User: A tryptophan lies on a strand of my target, a DUF4440 domain-containing protein from Bacillaceae, at the site a nanobody is designed to cover.

Target: MRLIEEILKEYYQSWNDGFKTKDDSKIRSFMSSSFTGYWAFSDIEKPEVYDYHYDIINVLNQYDGNTIKEFNVISKIERKEGKNFLIIGTETSKITGAIHSAKCMYVWRLENDKWKLVREYIEMEN

Starting nanobody: EVQLVESGGGLVKPGGSLRLSCAASGFKFSSYPMAWFRQAPGKEREFVSAISPTGRPYYADSVKGRFTISRDNAKNSLYLQMNSLRAEDTAVYYCAASYGLFRFRITEELFRYWGQGTLVTVSS

Predicted structure:
């Protein structure tokens, strides 16, 4: 329980460091090789779908180094005797002085004694 | 109120050049990816070019090497320099602002705000 919150904090720190360094290696270290991601907004008919191989460096280069992402947990559902978590929360991003918000659903699971992000759904609000 | 207003369209001969502009207001322009789309008569709107908040450009294969996208965040303006124009470039060109990052494909569904368009006609 407490451990998954520490992993979430480290995951978001890896993104915030990546905006400065343009290095995706720490971010990728959290990702399962089975990773699937979805990007959406409330009116979209079909989310964008991507996998483990998506170009994270390209994403990092779209933001300046002052970008900060934060995540606030709304719901956390333990599965598989504490080896899997379904997490719902709000991501806020500060980009060049503007605030962007998304609702996110994450699946994290223990793989070879390491927590891995297996699935994400990110839906932009407003 | 968000507004995107395109200008600079017109009639040009094949091989000629035009520079399109898009004036943006009502939002924090510098924090949004921006794009140009175009729609030829009887066809679906198609992606032309996009630019990230930090100035990283993206181009459709059909315009690569001929078109140059740029932005001036101080002037809240987006530009498209179109060189070596061809008849197939004839279309209404639309300025658009994204909901957020480009993760994979750049499709019109990723764009929140749209201008009314400016007509470009390439004809001899």
């Amino acid at each position: 329980m407490r451990l998954i919150e520490e992993i979430l904090k480290e995951y978001y720190q890896s993104w915030n460091d990546g905006f400065k360094t343009k290095d995706d290696s720490k971010i990728r270290s959290f990702m399962s090789s089975s990773f699937t991601g979805y990007w959406a907004f409330s009116d979209i008919e079909k989310p964008e779908v991507y996998d483990y191989h998506y170009d994270i460096i390209n994403v990092l280069n779209q933001y300046d180094g002052n970008t900060i992402k934060e995540f606030n947990v709304i719901s956390k559902i333990e599965r598989k005797e504490g080896k899997n978590f379904l997490i719902i929360g709000t991501e806020t991003s500060k980009i060049t002085g503007a605030i962007h918000s998304a609702k996110c659903m994450y699946v994290w699971r223990l793989e070879n004694d390491k927590w891995k992000l297996v699935r994400e759904y990110i839906e932009m609000e407003n | 109120e968000v507004q995107l207003v395109e200008s600079g369209g017109g009639l040009v001969k094949p091989g000629g050049s035009l520079r399109l502009s898009c004036a943006a207001s009502g939002f924090k322009f510098s924090s949004y990816p921006m794009a140009w789309f175009r729609q030829a008569p009887g066809k679906e709107r198609e992606f032309v070019s996009a630019i990230s908040p930090t100035g990283r450009p993206y181009y459709a294969d059909s315009v690569k090497g001929r078109f140059t996208i740029s932005r001036d965040n101080a002037k809240n303006s987006l530009y498209l320099q179109m060189n070596s124009l061809r008849a197939e470039d004839t279309a209404v060109y639309y300025c658009a602002a994204s909901y957020g990052l480009f993760r994979f494909r750049i499709t019109e569904e990723l764009f929140r705000y749209w201008g009314q368009g400016t007509l470009v006609t390439v004809s001899s």

Reply: That is target W39, numbering each chain sequentially rather than by an antibody scheme. All structures and binding effects here are computed, not measured, and may be mistaken. Each candidate is compared with the parent, the best design so far.

User: How would binding shift with T107->K and L110->M in CDR3?

Reply: It would probably not shift, so the parent stays. Lysine replaces a hydrogen bond to target E48 with a salt bridge, while methionine only grazes target W39 and E48, where leucine packs. A gain and a loss may cancel.

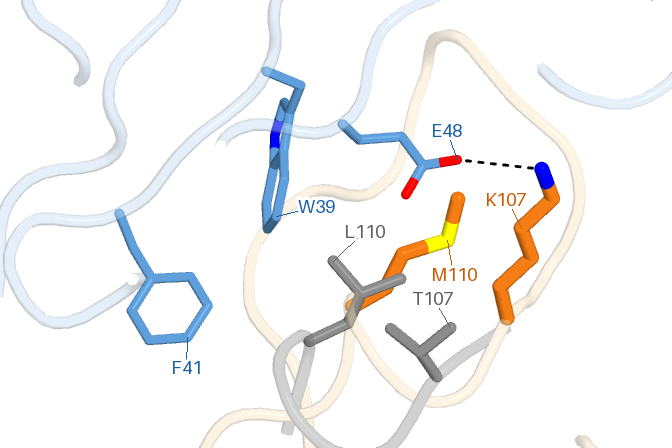
T107->K and L110->M near target W39, F41 and E48, with old side chains gray, new ones orange and target residues blue. The close-ups each come from a single predicted structure, whose polar contacts are dashed; only those that persist from model to model count as bonds in the text.

User: Does the binder attach better after Y99->F in CDR3?

Reply: No, it is predicted to attach less well. Tyrosine rests against target F41, but phenylalanine cannot be placed reliably, so contacts do not explain the loss.

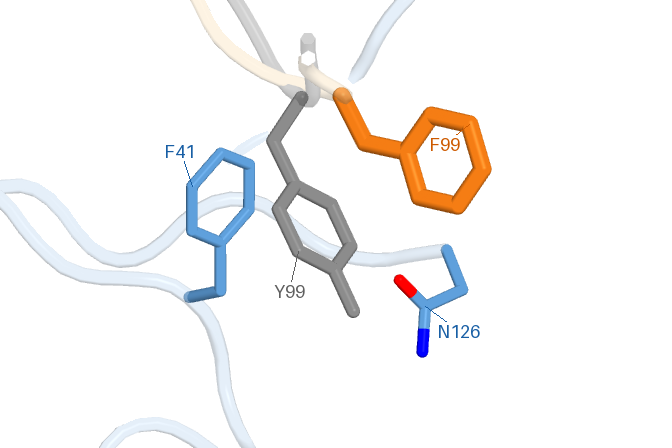
Y99->F near target F41 and N126.

User: Is Y99->L worth synthesizing for tighter binding?

Reply: Likely yes: predicted binding improves, and this becomes the parent. Leucine keeps the contact with target F41 and adds W39 and M124, suggesting that a branched aliphatic side chain fits this hydrophobic patch better than a ring. Binder Y58 also gains a hydrogen bond to target Q62.

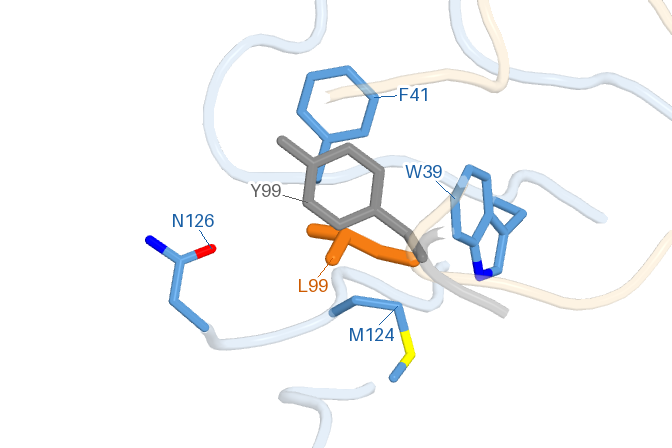
Y99->L near target W39, F41 and M124.

User: Is F104->Q in CDR3 enhancing, neutral or detrimental?

Reply: Strongly enhancing in the prediction, and it is carried forward. Phenylalanine hydrogen-bonds to target E48 through its backbone, whereas glutamine bonds to the backbone of target V49 and lies against Y50. A polar side chain may suit this accessible stretch of strand. Binder S30 also gains a hydrogen bond to target T96.

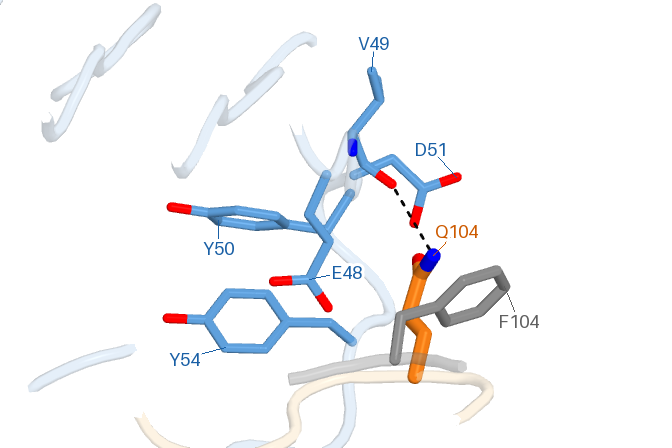
F104->Q near target E48, V49 and Y50.

User: What would R103->G with Q104->E do to binding?

Reply: It would likely weaken greatly. Binder R103 packs against target W39, E48, Y50, Y54 and V59 and forms a salt bridge with E48; glycine merely brushes target N58. Glutamate holds none of glutamine's contacts and may be repelled by nearby target acids. Either mutation could drive the loss.

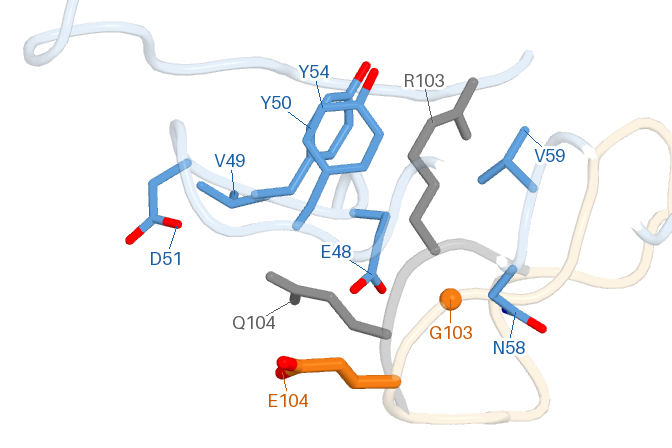
R103->G and Q104->E near target E48, V49, Y50 and Y54.

User: Does T54->Y in CDR2 improve attachment?

Reply: No, predicted attachment is far poorer. Threonine hydrogen-bonds to the backbone of target N61 and Q62 at the end of a helix. Tyrosine still touches target Y63 and D64 but loses those bonds, probably because its hydroxyl sits too far out.

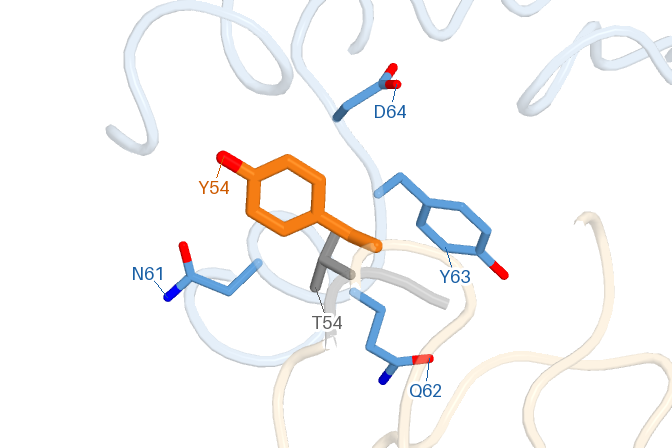
T54->Y near target N61, Q62, Y63 and D64.

User: Is the CDR3 candidate E109->T worth making?

Reply: No, it probably binds much worse. Glutamate only skims target F41, I44 and K46, and threonine's placement is uncertain. The contacts leave so large a drop unexplained.

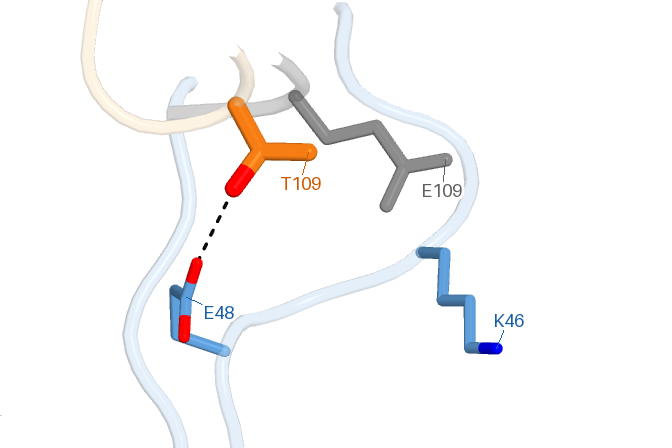
E109->T near target K46 and E48.

User: How would you classify T54->H?

Reply: Detrimental to predicted affinity. Like tyrosine, histidine keeps the packing against target Y63 and D64 but gives up the bonds to the helix backbone. Both results suggest that this spot prefers a short side chain with a hydroxyl.

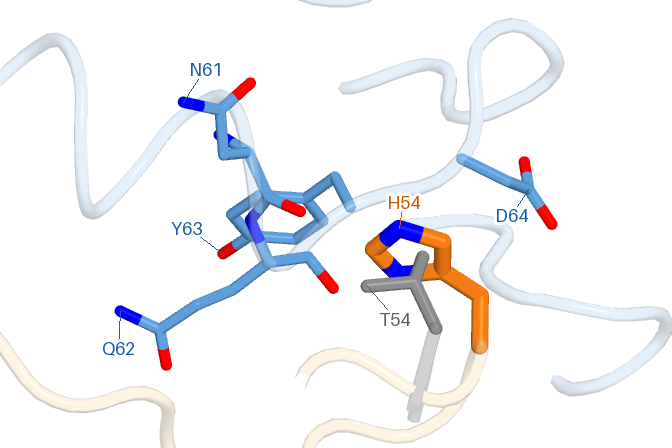
T54->H near target N61, Q62, Y63 and D64.

User: How would binding respond to Y32->E in CDR1?

Reply: It would likely fall sharply. Tyrosine's packing against target H100 gives way to a hydrogen bond, while binder S30 and Q104 lose their bonds to target T96 and V49. A broad ring apparently serves better here than a carboxylate, which is costly to strip of water.

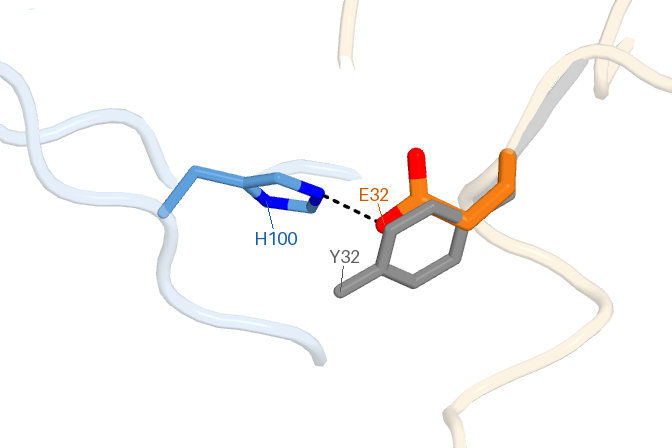
Y32->E beside target H100.

User: Does the binder hold on better with Y58->V in CDR2 and L110->Q in CDR3?

Reply: No, it is expected to hold far less well. Valine loses tyrosine's hydrogen bond and packing with target N58. Glutamine bonds to target E48 but abandons leucine's nonpolar contact with W39. Their shares of the loss cannot be separated.

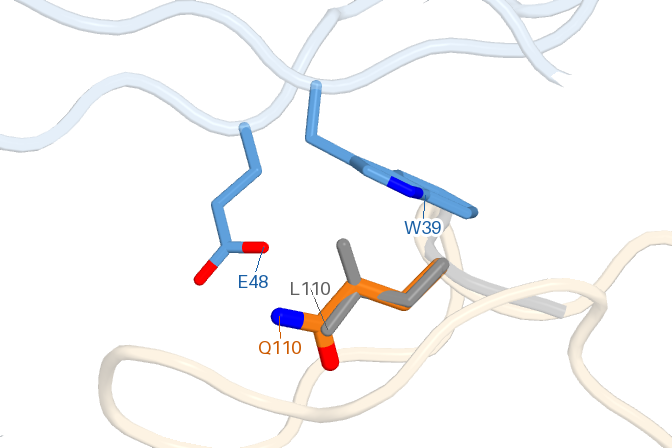
L110->Q near target W39 and E48.

User: Is K28->P in CDR1 with S52->A in CDR2 worth synthesizing?

Reply: Likely yes: computed binding improves, and both join the parent. Proline meets target A98 as lysine does, and alanine meets target Q62 as serine does. Elsewhere, binder S31 gains packing against target H100, and the backbones of binder R103 and Q104 bond to target E48. Proline may stiffen its loop, but neither mutation can be credited alone.

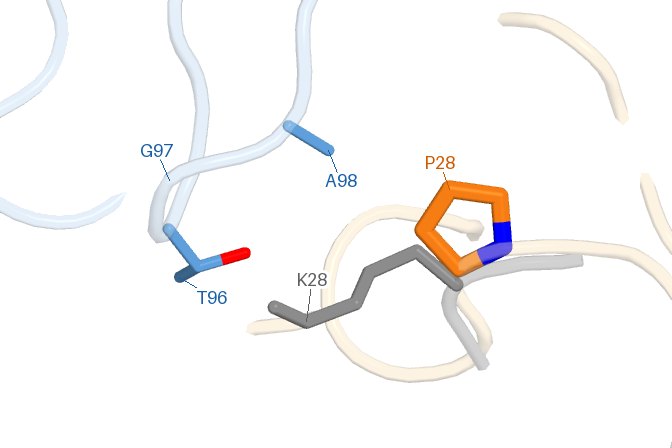
K28->P near target T96, G97 and A98.

User: Classify S30->L in CDR1 together with Y58->H.

Reply: Strongly detrimental, as modelled. Leucine trades serine's hydrogen bond to target T96 for packing. Histidine still bonds to target N58 but loses tyrosine's packing there and its contacts with target Q62. Binder R103 also loses its salt bridge, so the damage may spread beyond the mutated positions.

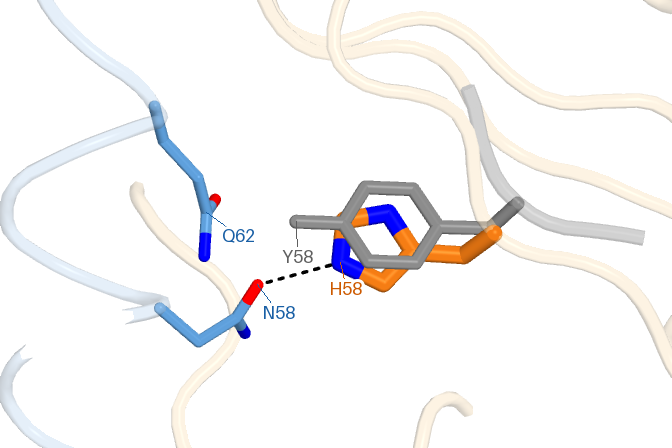
Y58->H near target N58 and Q62.

User: How would binding shift with R103->Q alone?

Reply: It would likely weaken. Glutamine keeps the backbone hydrogen bond and packing with target E48, but loses the salt bridge and the reach to W39, Y50, Y54 and V59 on the target. Arginine's charge and length both seem useful.

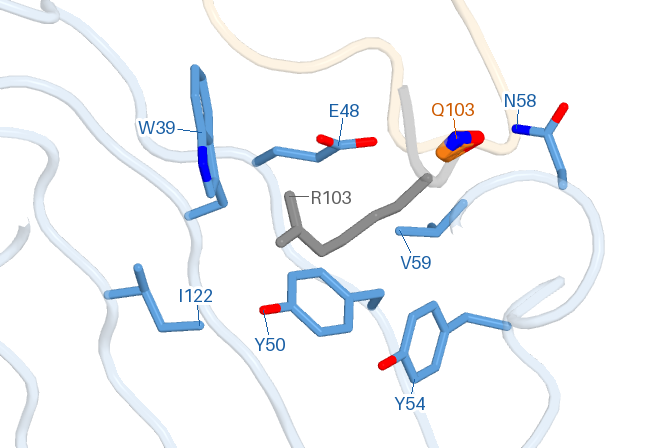
R103->Q near target W39, E48, Y50 and Y54.

User: Does the binder attach better after R112->F in CDR3?

Reply: No, predicted attachment is much weaker. Phenylalanine keeps contact with target F41 and adds N126, but cannot replace arginine's salt bridge to target D43. Binder R103's bridge to target E48 disappears too, so lost charge pairing is a plausible cause.

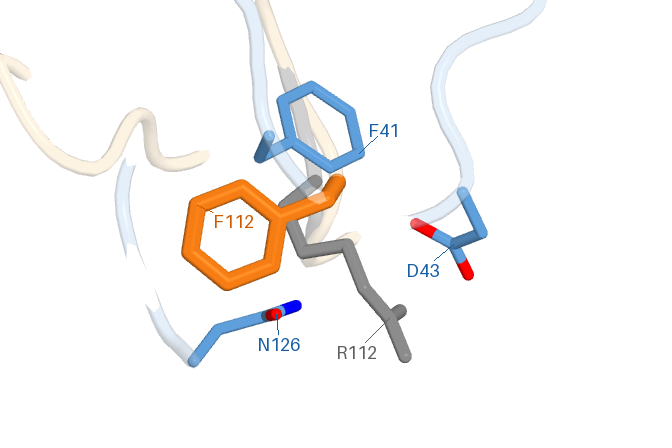
R112->F near target F41, D43 and N126.

User: Is S30->G worth making for tighter binding?

Reply: Probably not; predicted binding looks unchanged, and the parent stays. Glycine hardly reaches target T96, suggesting that serine's hydrogen bond there is dispensable.

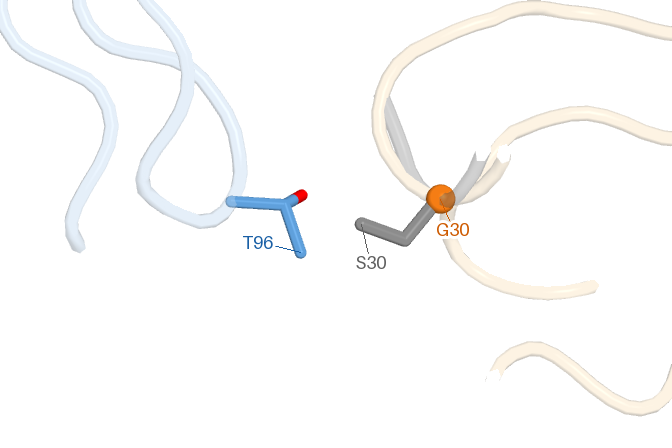
S30->G beside target T96.

User: Which candidate comes out best overall?

Reply: The one carrying K28->P, S52->A, Y99->L and F104->Q. It has a confidently modelled interface and is predicted to bind far better than the start.

Its sequence: EVQLVESGGGLVKPGGSLRLSCAASGFPFSSYPMAWFRQAPGKEREFVSAIAPTGRPYYADSVKGRFTISRDNAKNSLYLQMNSLRAEDTAVYYCAASLGLFRQRITEELFRYWGQGTLVTVSS

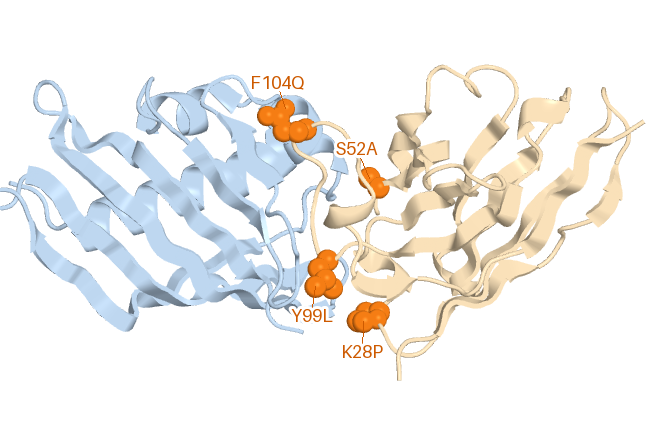
The final complex, with the target pale blue, the binder pale orange and side chains that differ from the start as orange spheres.

User: What does this target want from a binder?

Reply: In CDR3, the predictions favor leucine at 99 for the target's W39, F41 and M124 patch, glutamine at 104 along its E48 to Y50 strand, and arginines at 103 and 112 opposite its E48 and D43. They also favor a small hydrogen-bonding threonine at binder position 54 against the helix end, and tyrosine at 32 against target H100.

Binder P28, A52, Y58 and L110 look useful, though the evidence comes only from paired mutations, and E109 seems worth keeping for unclear reasons. The predictions argue against rings at binder positions 54 and 99, a carboxylate at 32, and giving up either of those arginines.